Client: The target is a bacterial carrier domain-containing protein, possibly just one domain of it.

Its sequence is: MNREEAVKVVMSMLEKNVEGLEMSEDKMGETLENLGVDSLDVMLVVMDVGEAAGVTISDDEAEALDTPEKIVEFIAKQ

The starting antibody Fv is: VH: QVQLVQSGAEVKKPGASVKVSCKASGYTFTRYNIHWVRQAPGQGLEWMGYIFPGTGTTKYNEKFRGKATMTSDTSASTAYMELSSLRSDDTAVYYCARQEGRTRTLAYWGQGTTVTVSS VL: DIVMTQSPSTLSASVGDRVTITCKASQDIMLFLAWYQQKPGKAPKLLISDATSLQSGVPSRFSGSGSGTEFTLTISSLQPDDFATYFCQQVLVSPSTFGQGTKLEIK

Predicted starting complex, target first:
């Protein structure tokens, strides 16, 4: 998946799983915590992103992905 | 007042195709998955797959890969499911349903579309 | 695929009875379990999400319990309106799967 596709997927899955969240490019560097994304939301976003990208994200990998940008970089490398 | 309104009943011959529509209203169409679920006469519920209109991402139950094609038109807030190469065992009621984000459950359902395949 | 097995397949009970329907998952699904009610000719209606959370507008006589692989839907005092077929669904892993259904018949 190229980076532009990955950005769209990550932003859309965050907005899908987190009520009231409006994503934009300037928020991609913010921590998920600061965006109001709780631990259940993170799990759901990671599951949806993995499904959309056709990749499996391990628990250890998911712990390291604490910003939208890091999630994008992870799935774009796959 | 989330609402899903499906297209009307269809009677088809074996080998034909059918395209069922699911018009959504009362919410932001691009923010939620639309699932398709079938129910053969007198049988239980069977999950066919979903589409996420926000990205066009689809996921199919492998049983229906090549049989079902799920699409959406975001300008019309409408999801579609096309069934190809119809057989008599494709006779069923087909439902669309909207997923809830956090629970991943199906809280809102269309009224169902009966597809009858007979020779 | 995760197999969802409901029991019993058919249940006969009287108005006022406490009824219990069980659903067993072939793998750990945590709390990603829904219960639905379906009446003839109608779309399914969501009763319970996250195994235990009652949907808005669903009567409080309905309750859900369980986690992991074993789940229970309970109707504490059966009413005539509860005459229906009930389905569980796991929503953790694709393909999502339903139990085969439990038909609740009033004696």
């Amino acid at each position: 998946m190229n980076r532009e596709e990955a950005v769209k997927v990550v932003m859309s899955m965050l907005e899908k799983n987190v009520e009231g969240l409006e994503m934009s490019e300037d928020k991609m560097g913010e921590t998920l915590e600061n965006l109001g994304v709780d631990s259940l939301d993170v799990m759901l976003v990671v599951m949806d992103v993995g499904e959309a990208a056709g990749v499996t994200i391990s628990d250890d990998e998911a712990e390291a992905l604490d910003t939208p940008e890091k999630i994008v970089e992870f799935i774009a490398k796959q | 007042q989330v609402q899903l309104v499906q297209s009307g009943a269809e009677v088809k011959k074996p080998g034909a195709s059918v395209k069922v529509s699911c018009k959504a209203s009362g919410y932001t169409f691009t923010r939620y998955n639309i699932h398709w679920v079938r129910q053969a006469p007198g049988q239980g519920l069977e999950w066919m797959g979903y589409i996420f209109p926000g990205t066009g991402t689809t996921k199919y139950n492998e049983k229906f890969r090549g049989k079902a094609t799920m699409t959406s038109d975001t300008s019309a807030s409408t999801a579609y499911m096309e069934l190809s190469s119809l057989r008599s065992d494709d006779t069923a009621v087909y439902y669309c349903a909207r997923q809830e984000g956090r629970t991943r459950t199906l809280a809102y359902w269309g009224q169902g579309t009966t597809v009858t395949v007979s020779s | 695929d995760i197999v969802m097995t409901q029991s019993p397949s058919t249940l006969s009970a009287s108005v006022g009875d406490r009824v219990t329907i069980t659903c067993k998952a072939s793998q750990d699904i945590m709390l990603f379990l829904a219960w639905y009610q379906q009446k003839p000719g109608k779309a399914p209606k969501l009763l319970i999400s996250d195994a235990t959370s009652l949907q808005s507008g669903v009567p409080s006589r309905f309750s859900g319990s369980g986690s992991g692989t074993e789940f229970t839907l309970t109707i504490s005092s059966l009413q005539p309106d509860d005459f229906a077929t009930y389905f569980c669904q796991q929503v953790l892993v694709s393909p999502s799967t339903f139990g085969q259904g439990t038909k609740l018949e009033i004696k």

What is the site like?

Consultant: It is mostly helical, with adjoining loops, and mixes charged and hydrophobic side chains. All structures and binding effects here are a prediction model's presumably reasonable guesses, not measurements. Antibody residues carry HC or LC, for heavy or light chain, and are numbered sequentially along each; unlabelled residues are the target's.

Client: How does trial 1 fare, with HC T55W, HC R104I and LC F32N?

Consultant: The starting design, our current lead, has no reliable pose, so its residues have no known partners. The variant scores below it. It cannot be placed reliably either, so contacts offer no explanation.

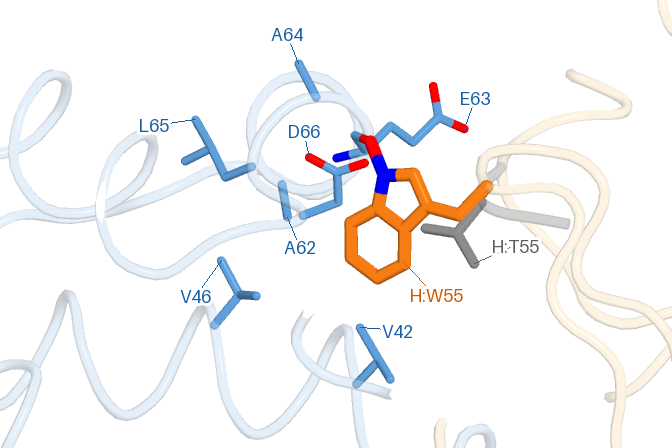
HC T55W near Val42, Val46 and Glu63, with the old binder overlaid on the new pose, the old side chain gray, the new orange and target residues blue. In every panel, a dashed line is a polar contact in that particular model; the text follows the consensus of the predictions, so the two can differ.

Client: What about trial 2, with HC R31K, HC R104Y and LC S94V?

Consultant: These are predicted to be deleterious together. The antibody's placement stays uncertain.

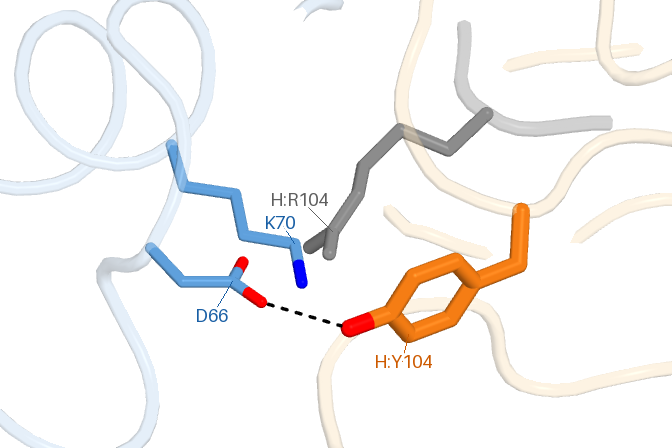
HC R104Y near Asp66 and Lys70, with the old binder overlaid on the new pose.

Client: Trial 3 combines HC R102Y, LC F32E and LC S94R.

Consultant: That variant is less likely to bind, by the model. It redistributes charge across the loops without settling into a pose.

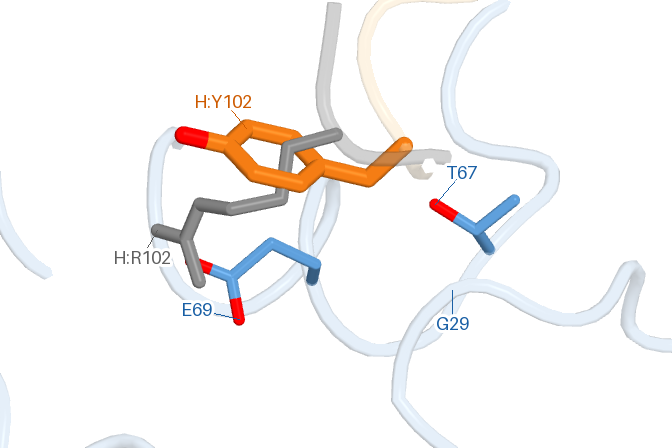
HC R102Y near Gly29, Thr67 and Glu69, with the old binder overlaid on the new pose.

Client: And trial 4, with HC T57I, HC G101L and LC F32Y?

Consultant: It scores below the current lead. Each side chain grows, but no dependable interface appears.

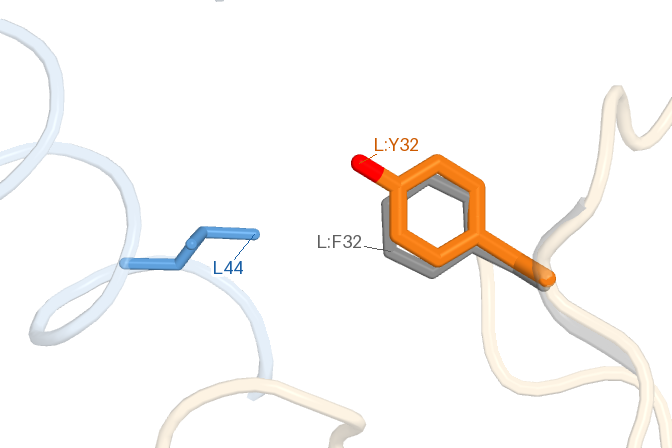
LC F32Y near Leu44, with the old binder overlaid on the new pose.

Client: Trial 5 makes HC Y50H, LC M30V and LC S94F.

Consultant: The set is predicted to be deleterious, and the structure is too uncertain to say why.

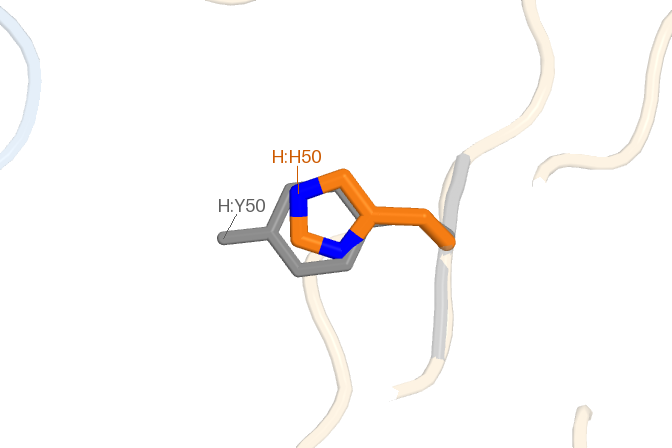
HC Y50H, with the old binder overlaid on the new pose and no target residue close enough to draw.

Client: What of HC R102Y, HC R104H and LC S94H in trial 6?

Consultant: By the model, binding is less likely. Removing arginines may be unhelpful against an acidic target, but there is no trustworthy pose to support that inference.

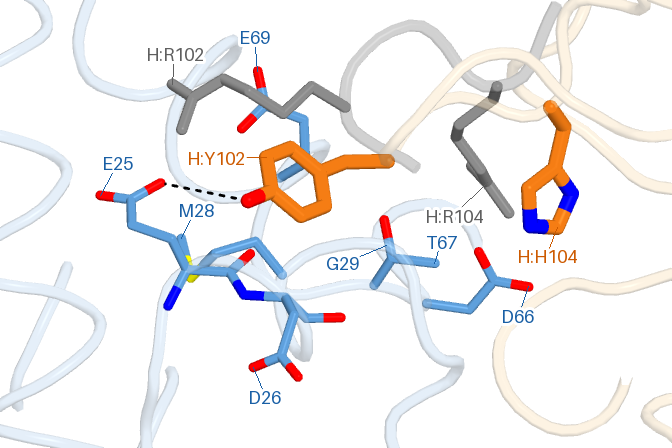
HC R102Y and HC R104H near Glu25, Asp26 and Glu69, with the old binder overlaid on the new pose.

Client: Trial 7 is HC G101K.

Consultant: HC Gly101, in CDR-H3, has no side chain and no assignable contacts. The variant scores far above the start and becomes the current lead. There is now a defined pose, with HC Lys101 hydrogen bonding to the backbone of Glu15 and Lys16 and resting against Lys16 and Glu19. Here a target helix gives way to a loop, and lysine's long reach and positive tip probably suit the exposed carbonyls and nearby acids.

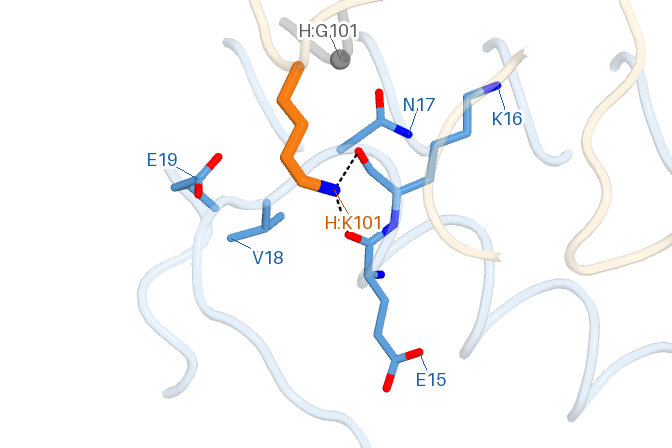
HC G101K beside the target stretch from Glu15 to Glu19.

Client: Trial 8 brings HC N33H, HC R102M and LC S94K.

Consultant: HC Asn33 lies against Lys16 and hydrogen bonds to it. HC Arg102 forms salt bridges with Asp38 and Asp41 and leans on Leu40, while LC Ser94 grazes Glu51. The combination is predicted to be strongly deleterious. The pose becomes unreliable, plausibly because methionine cannot pair with the aspartates, though no mutation is isolated.

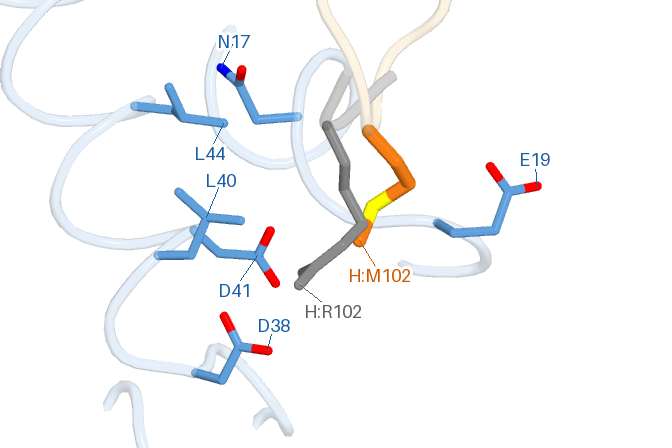
HC R102M overlaid on the earlier pose, near Asp38, Leu40 and Asp41.

Client: And HC N33W, HC Y50H and HC F52H in trial 9?

Consultant: HC Asn33 engages Lys16. In CDR-H2, HC Tyr50 hydrogen bonds to Glu51 and HC Phe52 covers Ser12, Met13 and Lys16. This variant is far less likely to bind, by the model. It has no settled placement; tryptophan may crowd Lys16, but either histidine could also contribute.

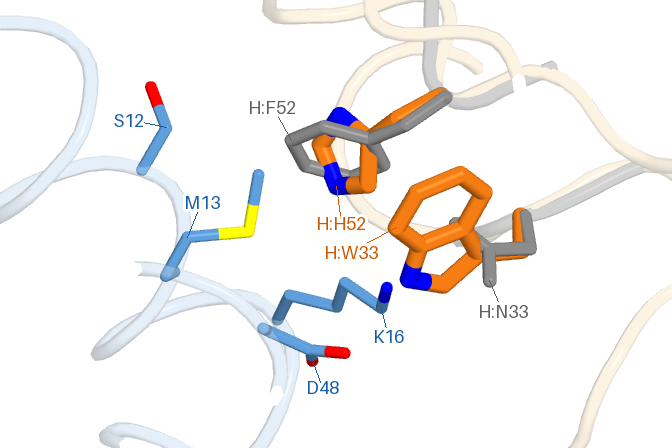
HC N33W and HC F52H overlaid on the earlier pose, near Ser12, Met13 and Lys16.

Client: Trial 10 has HC R31D, HC N33D and HC F52I.

Consultant: HC Arg31, in CDR-H1, forms a salt bridge with Glu15, while HC Asn33 and HC Phe52 both meet Lys16. The result scores far below the current lead. HC Asp33 gains a salt bridge to Lys16, but HC Asp31 has no lasting partner and HC Ile52 reaches only Met13. HC Tyr50 also loses its bond to Glu51. Those losses seem to outweigh the new charge pair.

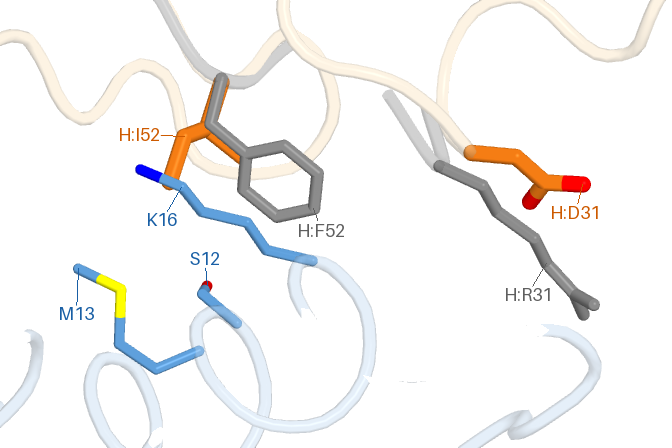
HC F52I and HC R31D with Ser12, Met13 and Lys16, the old binder overlaid on the new pose.

Client: Trial 11 is HC K101L.

Consultant: HC Lys101 bonds to the backbone of Glu15 and Lys16 and touches Lys16 and Glu19. Replacing it is predicted to be strongly deleterious. Leucine keeps only the contact with Lys16, and HC Arg31 loses its salt bridge, although HC Arg104 gains contacts with Leu44, Met47 and Glu51. This single mutation suggests that hydrophobic bulk cannot replace lysine's charged, hydrogen-bonding tip.

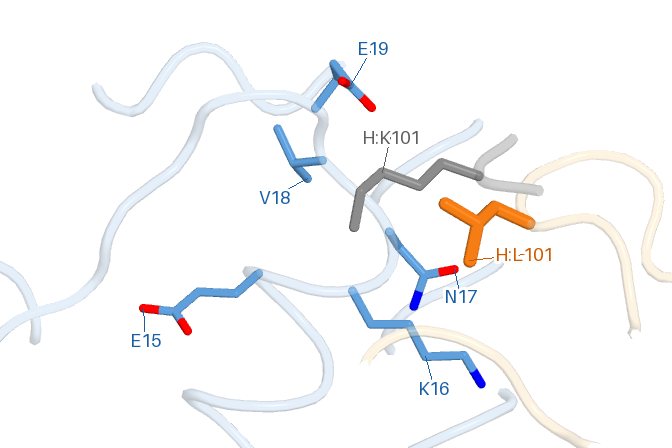
HC K101L beside Glu15, Lys16 and Glu19.

Client: How about trial 12, with HC F52Y, HC G54R and HC K101N?

Consultant: HC Phe52 sits on Ser12, Met13 and Lys16, HC Gly54 skims Lys8 and Ser12, and HC Lys101 holds the helix end. The model makes this variant far less likely to bind. Its pose is uncertain. Asparagine may be too short to replace lysine, and arginine may be repelled by Lys8, but the effects cannot be separated.

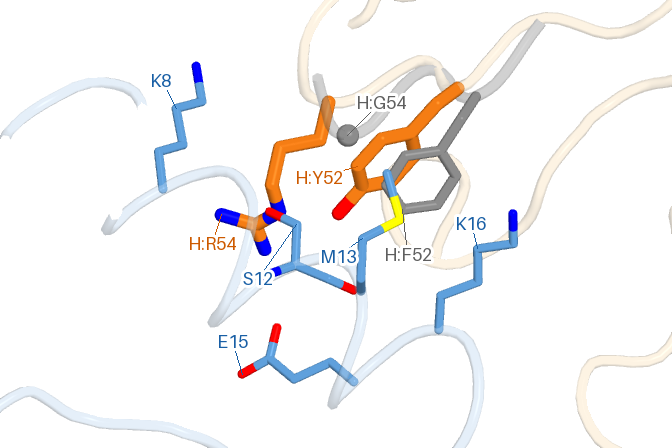
HC F52Y and HC G54R overlaid on the earlier pose, near Lys8, Ser12 and Lys16.

Client: Trial 13 uses HC R31E, HC Y50R and HC F52E.

Consultant: The old residues meet Glu15, Glu51 and the patch around Met13, respectively. The variant scores far below the current lead. It adopts a different pose, where HC Arg50 pairs with Asp60 and Glu63, HC Glu52 sits near the like-charged Glu63, and HC Glu31 finds no steady partner. The new charges probably fit the original site poorly.

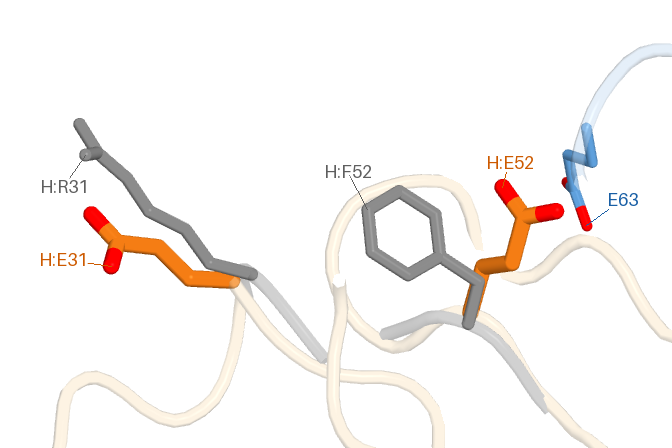
HC F52E and HC R31E with Glu63, the old binder overlaid on the new pose.

Client: And trial 14, with HC N33R, HC F52N and HC R102E?

Consultant: HC Asn33 and HC Phe52 contact Lys16, and HC Arg102 pairs with Asp38 and Asp41. Together the mutations are predicted to be strongly deleterious. No reliable pose remains. Repulsion is a plausible cause, since the earlier pose would put arginine by Lys16 and glutamate by the aspartates.

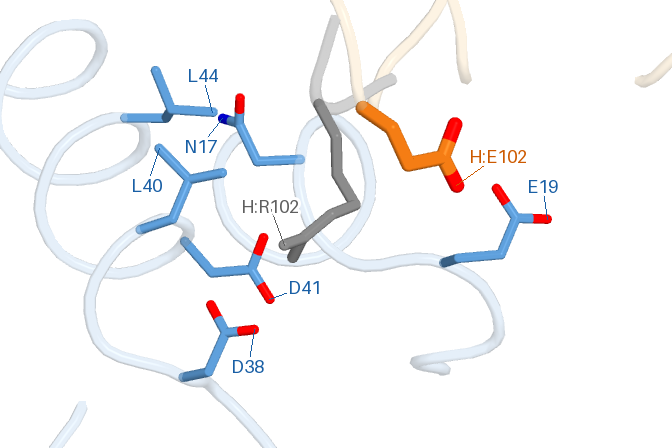
HC R102E overlaid on the earlier pose, near Asp38, Leu40 and Asp41.

Client: Trial 15 combines HC G54Q, HC T55M and HC K59Y.

Consultant: All lie in CDR-H2. HC Gly54 and HC Thr55 only brush the helix around Lys8 and Ser12, and HC Lys59 rests on Glu51. This variant is more likely to bind, by the model, and becomes the current lead. HC Gln54 hydrogen bonds to Ser12 and Glu15, HC Met55 lies along Lys8, Val9 and Ser12, and HC Tyr59 stays against Glu51. Fuller coverage of the helix may explain the gain, though no single mutation can be credited.

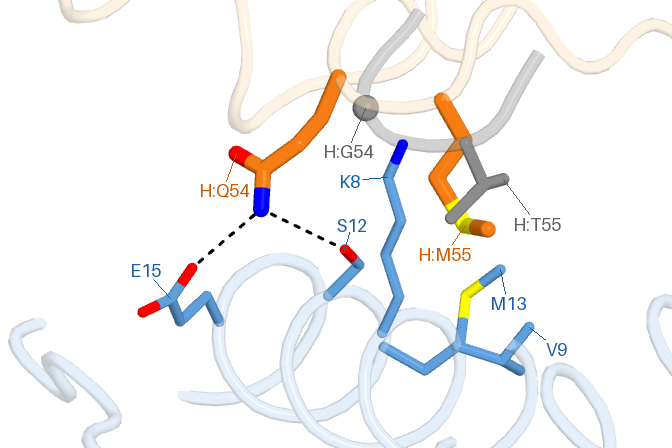
HC T55M and HC G54Q beside Lys8, Val9, Ser12 and Glu15.

Client: Trial 16 makes HC Y59K, HC R102N and LC S94M.

Consultant: HC Tyr59 rests on Glu51, which LC Ser94 just reaches, and HC Arg102 engages Asp38, Leu40 and Asp41. The set scores far below the current lead. HC Asn102 merely grazes Asp41 and Leu44, while HC Lys59 and LC Met94 hardly meet Glu51. New salt bridges, from HC Lys101 to Glu19 and HC Arg104 to Glu51, apparently cannot compensate. Losing the aspartate pairing is a likely factor.

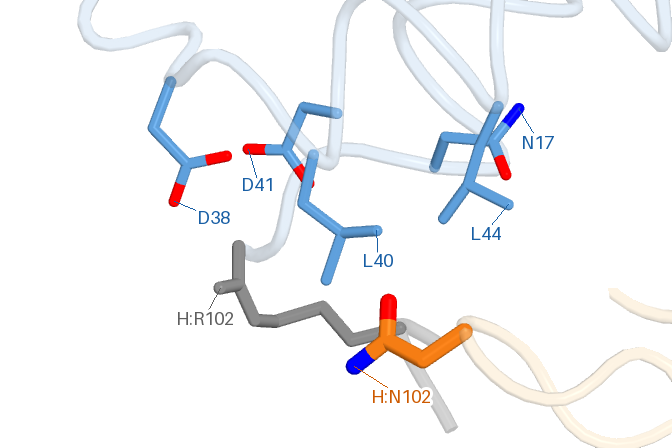
HC R102N beside Asp38, Leu40, Asp41 and Leu44.

Client: What about trial 17, with HC R31K, HC F52D and HC M55T?

Consultant: HC Arg31 pairs with Glu15, HC Phe52 covers Ser12, Met13 and Lys16, and HC Met55 lies along Lys8, Val9 and Ser12. The combination is predicted to be beneficial and becomes the current lead. HC Lys31 keeps the Glu15 salt bridge, while HC Asp52 hydrogen bonds to Ser12 and pairs with Lys16. Backbone hydrogen bonds also appear from HC Thr30 to Lys16 and HC Arg102 to Asn17. However, HC Thr55 touches only Lys8, HC Gln54 loses its hydrogen bonds, and HC Lys101 loses its bond to the Lys16 backbone. Better polar matching around Lys16 may outweigh those losses, though the mutations are judged only together.

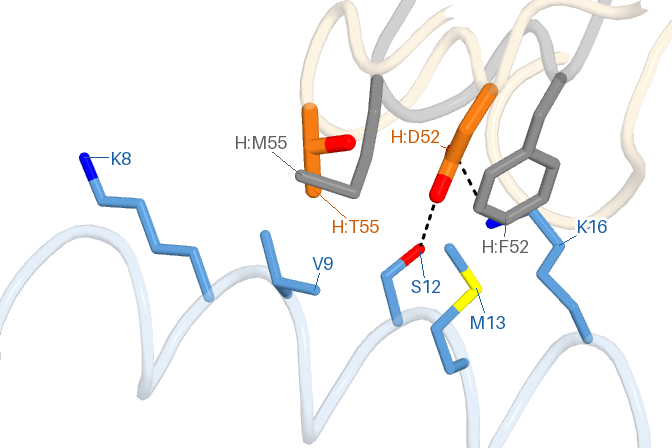
HC M55T and HC F52D beside Lys8, Ser12 and Lys16.

Client: Which design is best overall?

Consultant: The one from trial 17, which scores far above the start and has a confidently predicted interface. It carries HC R31K, HC F52D, HC G54Q, HC K59Y and HC G101K, with the LC unchanged.

Its sequence is: VH: QVQLVQSGAEVKKPGASVKVSCKASGYTFTKYNIHWVRQAPGQGLEWMGYIDPQTGTTYYNEKFRGKATMTSDTSASTAYMELSSLRSDDTAVYYCARQEKRTRTLAYWGQGTTVTVSS VL: DIVMTQSPSTLSASVGDRVTITCKASQDIMLFLAWYQQKPGKAPKLLISDATSLQSGVPSRFSGSGSGTEFTLTISSLQPDDFATYFCQQVLVSPSTFGQGTKLEIK

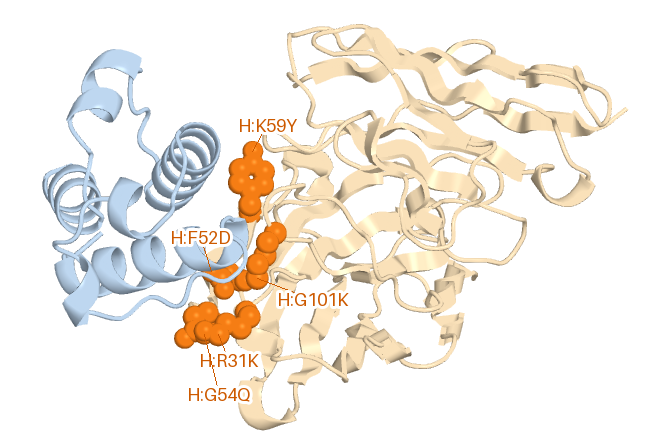
The whole final complex, with the target pale blue, the binder pale orange and side chains that differ from the start as orange spheres.

Client: So what does this target want from a binder?

Consultant: The predictions most clearly favor HC Lys101, bonding to the target backbone at the helix end, where glycine and leucine each score far below it. They also favor positive side chains facing the acids: HC Arg102 at Asp38 and Asp41, HC Arg104 at Asp48, and lysine or arginine at HC position 31 for Glu15. Around Lys16, they favor compact polar residues, HC Asn33 and HC Asp52. These preferences rest on grouped mutations and modelled contacts, so they are less certain.

In the final model, HC Tyr50 and LC Ser94 hydrogen bond to Glu51, with HC Tyr59 alongside. Hydrophobic LC Met30, LC Phe32 and LC Leu92 cover Leu40, Met43, Leu44 and Met47. The predictions favor keeping that nonpolar cover, and argue against removing CDR-H3's positive charges, placing acids opposite Glu15 or the aspartates, or putting bulky residues at HC position 33.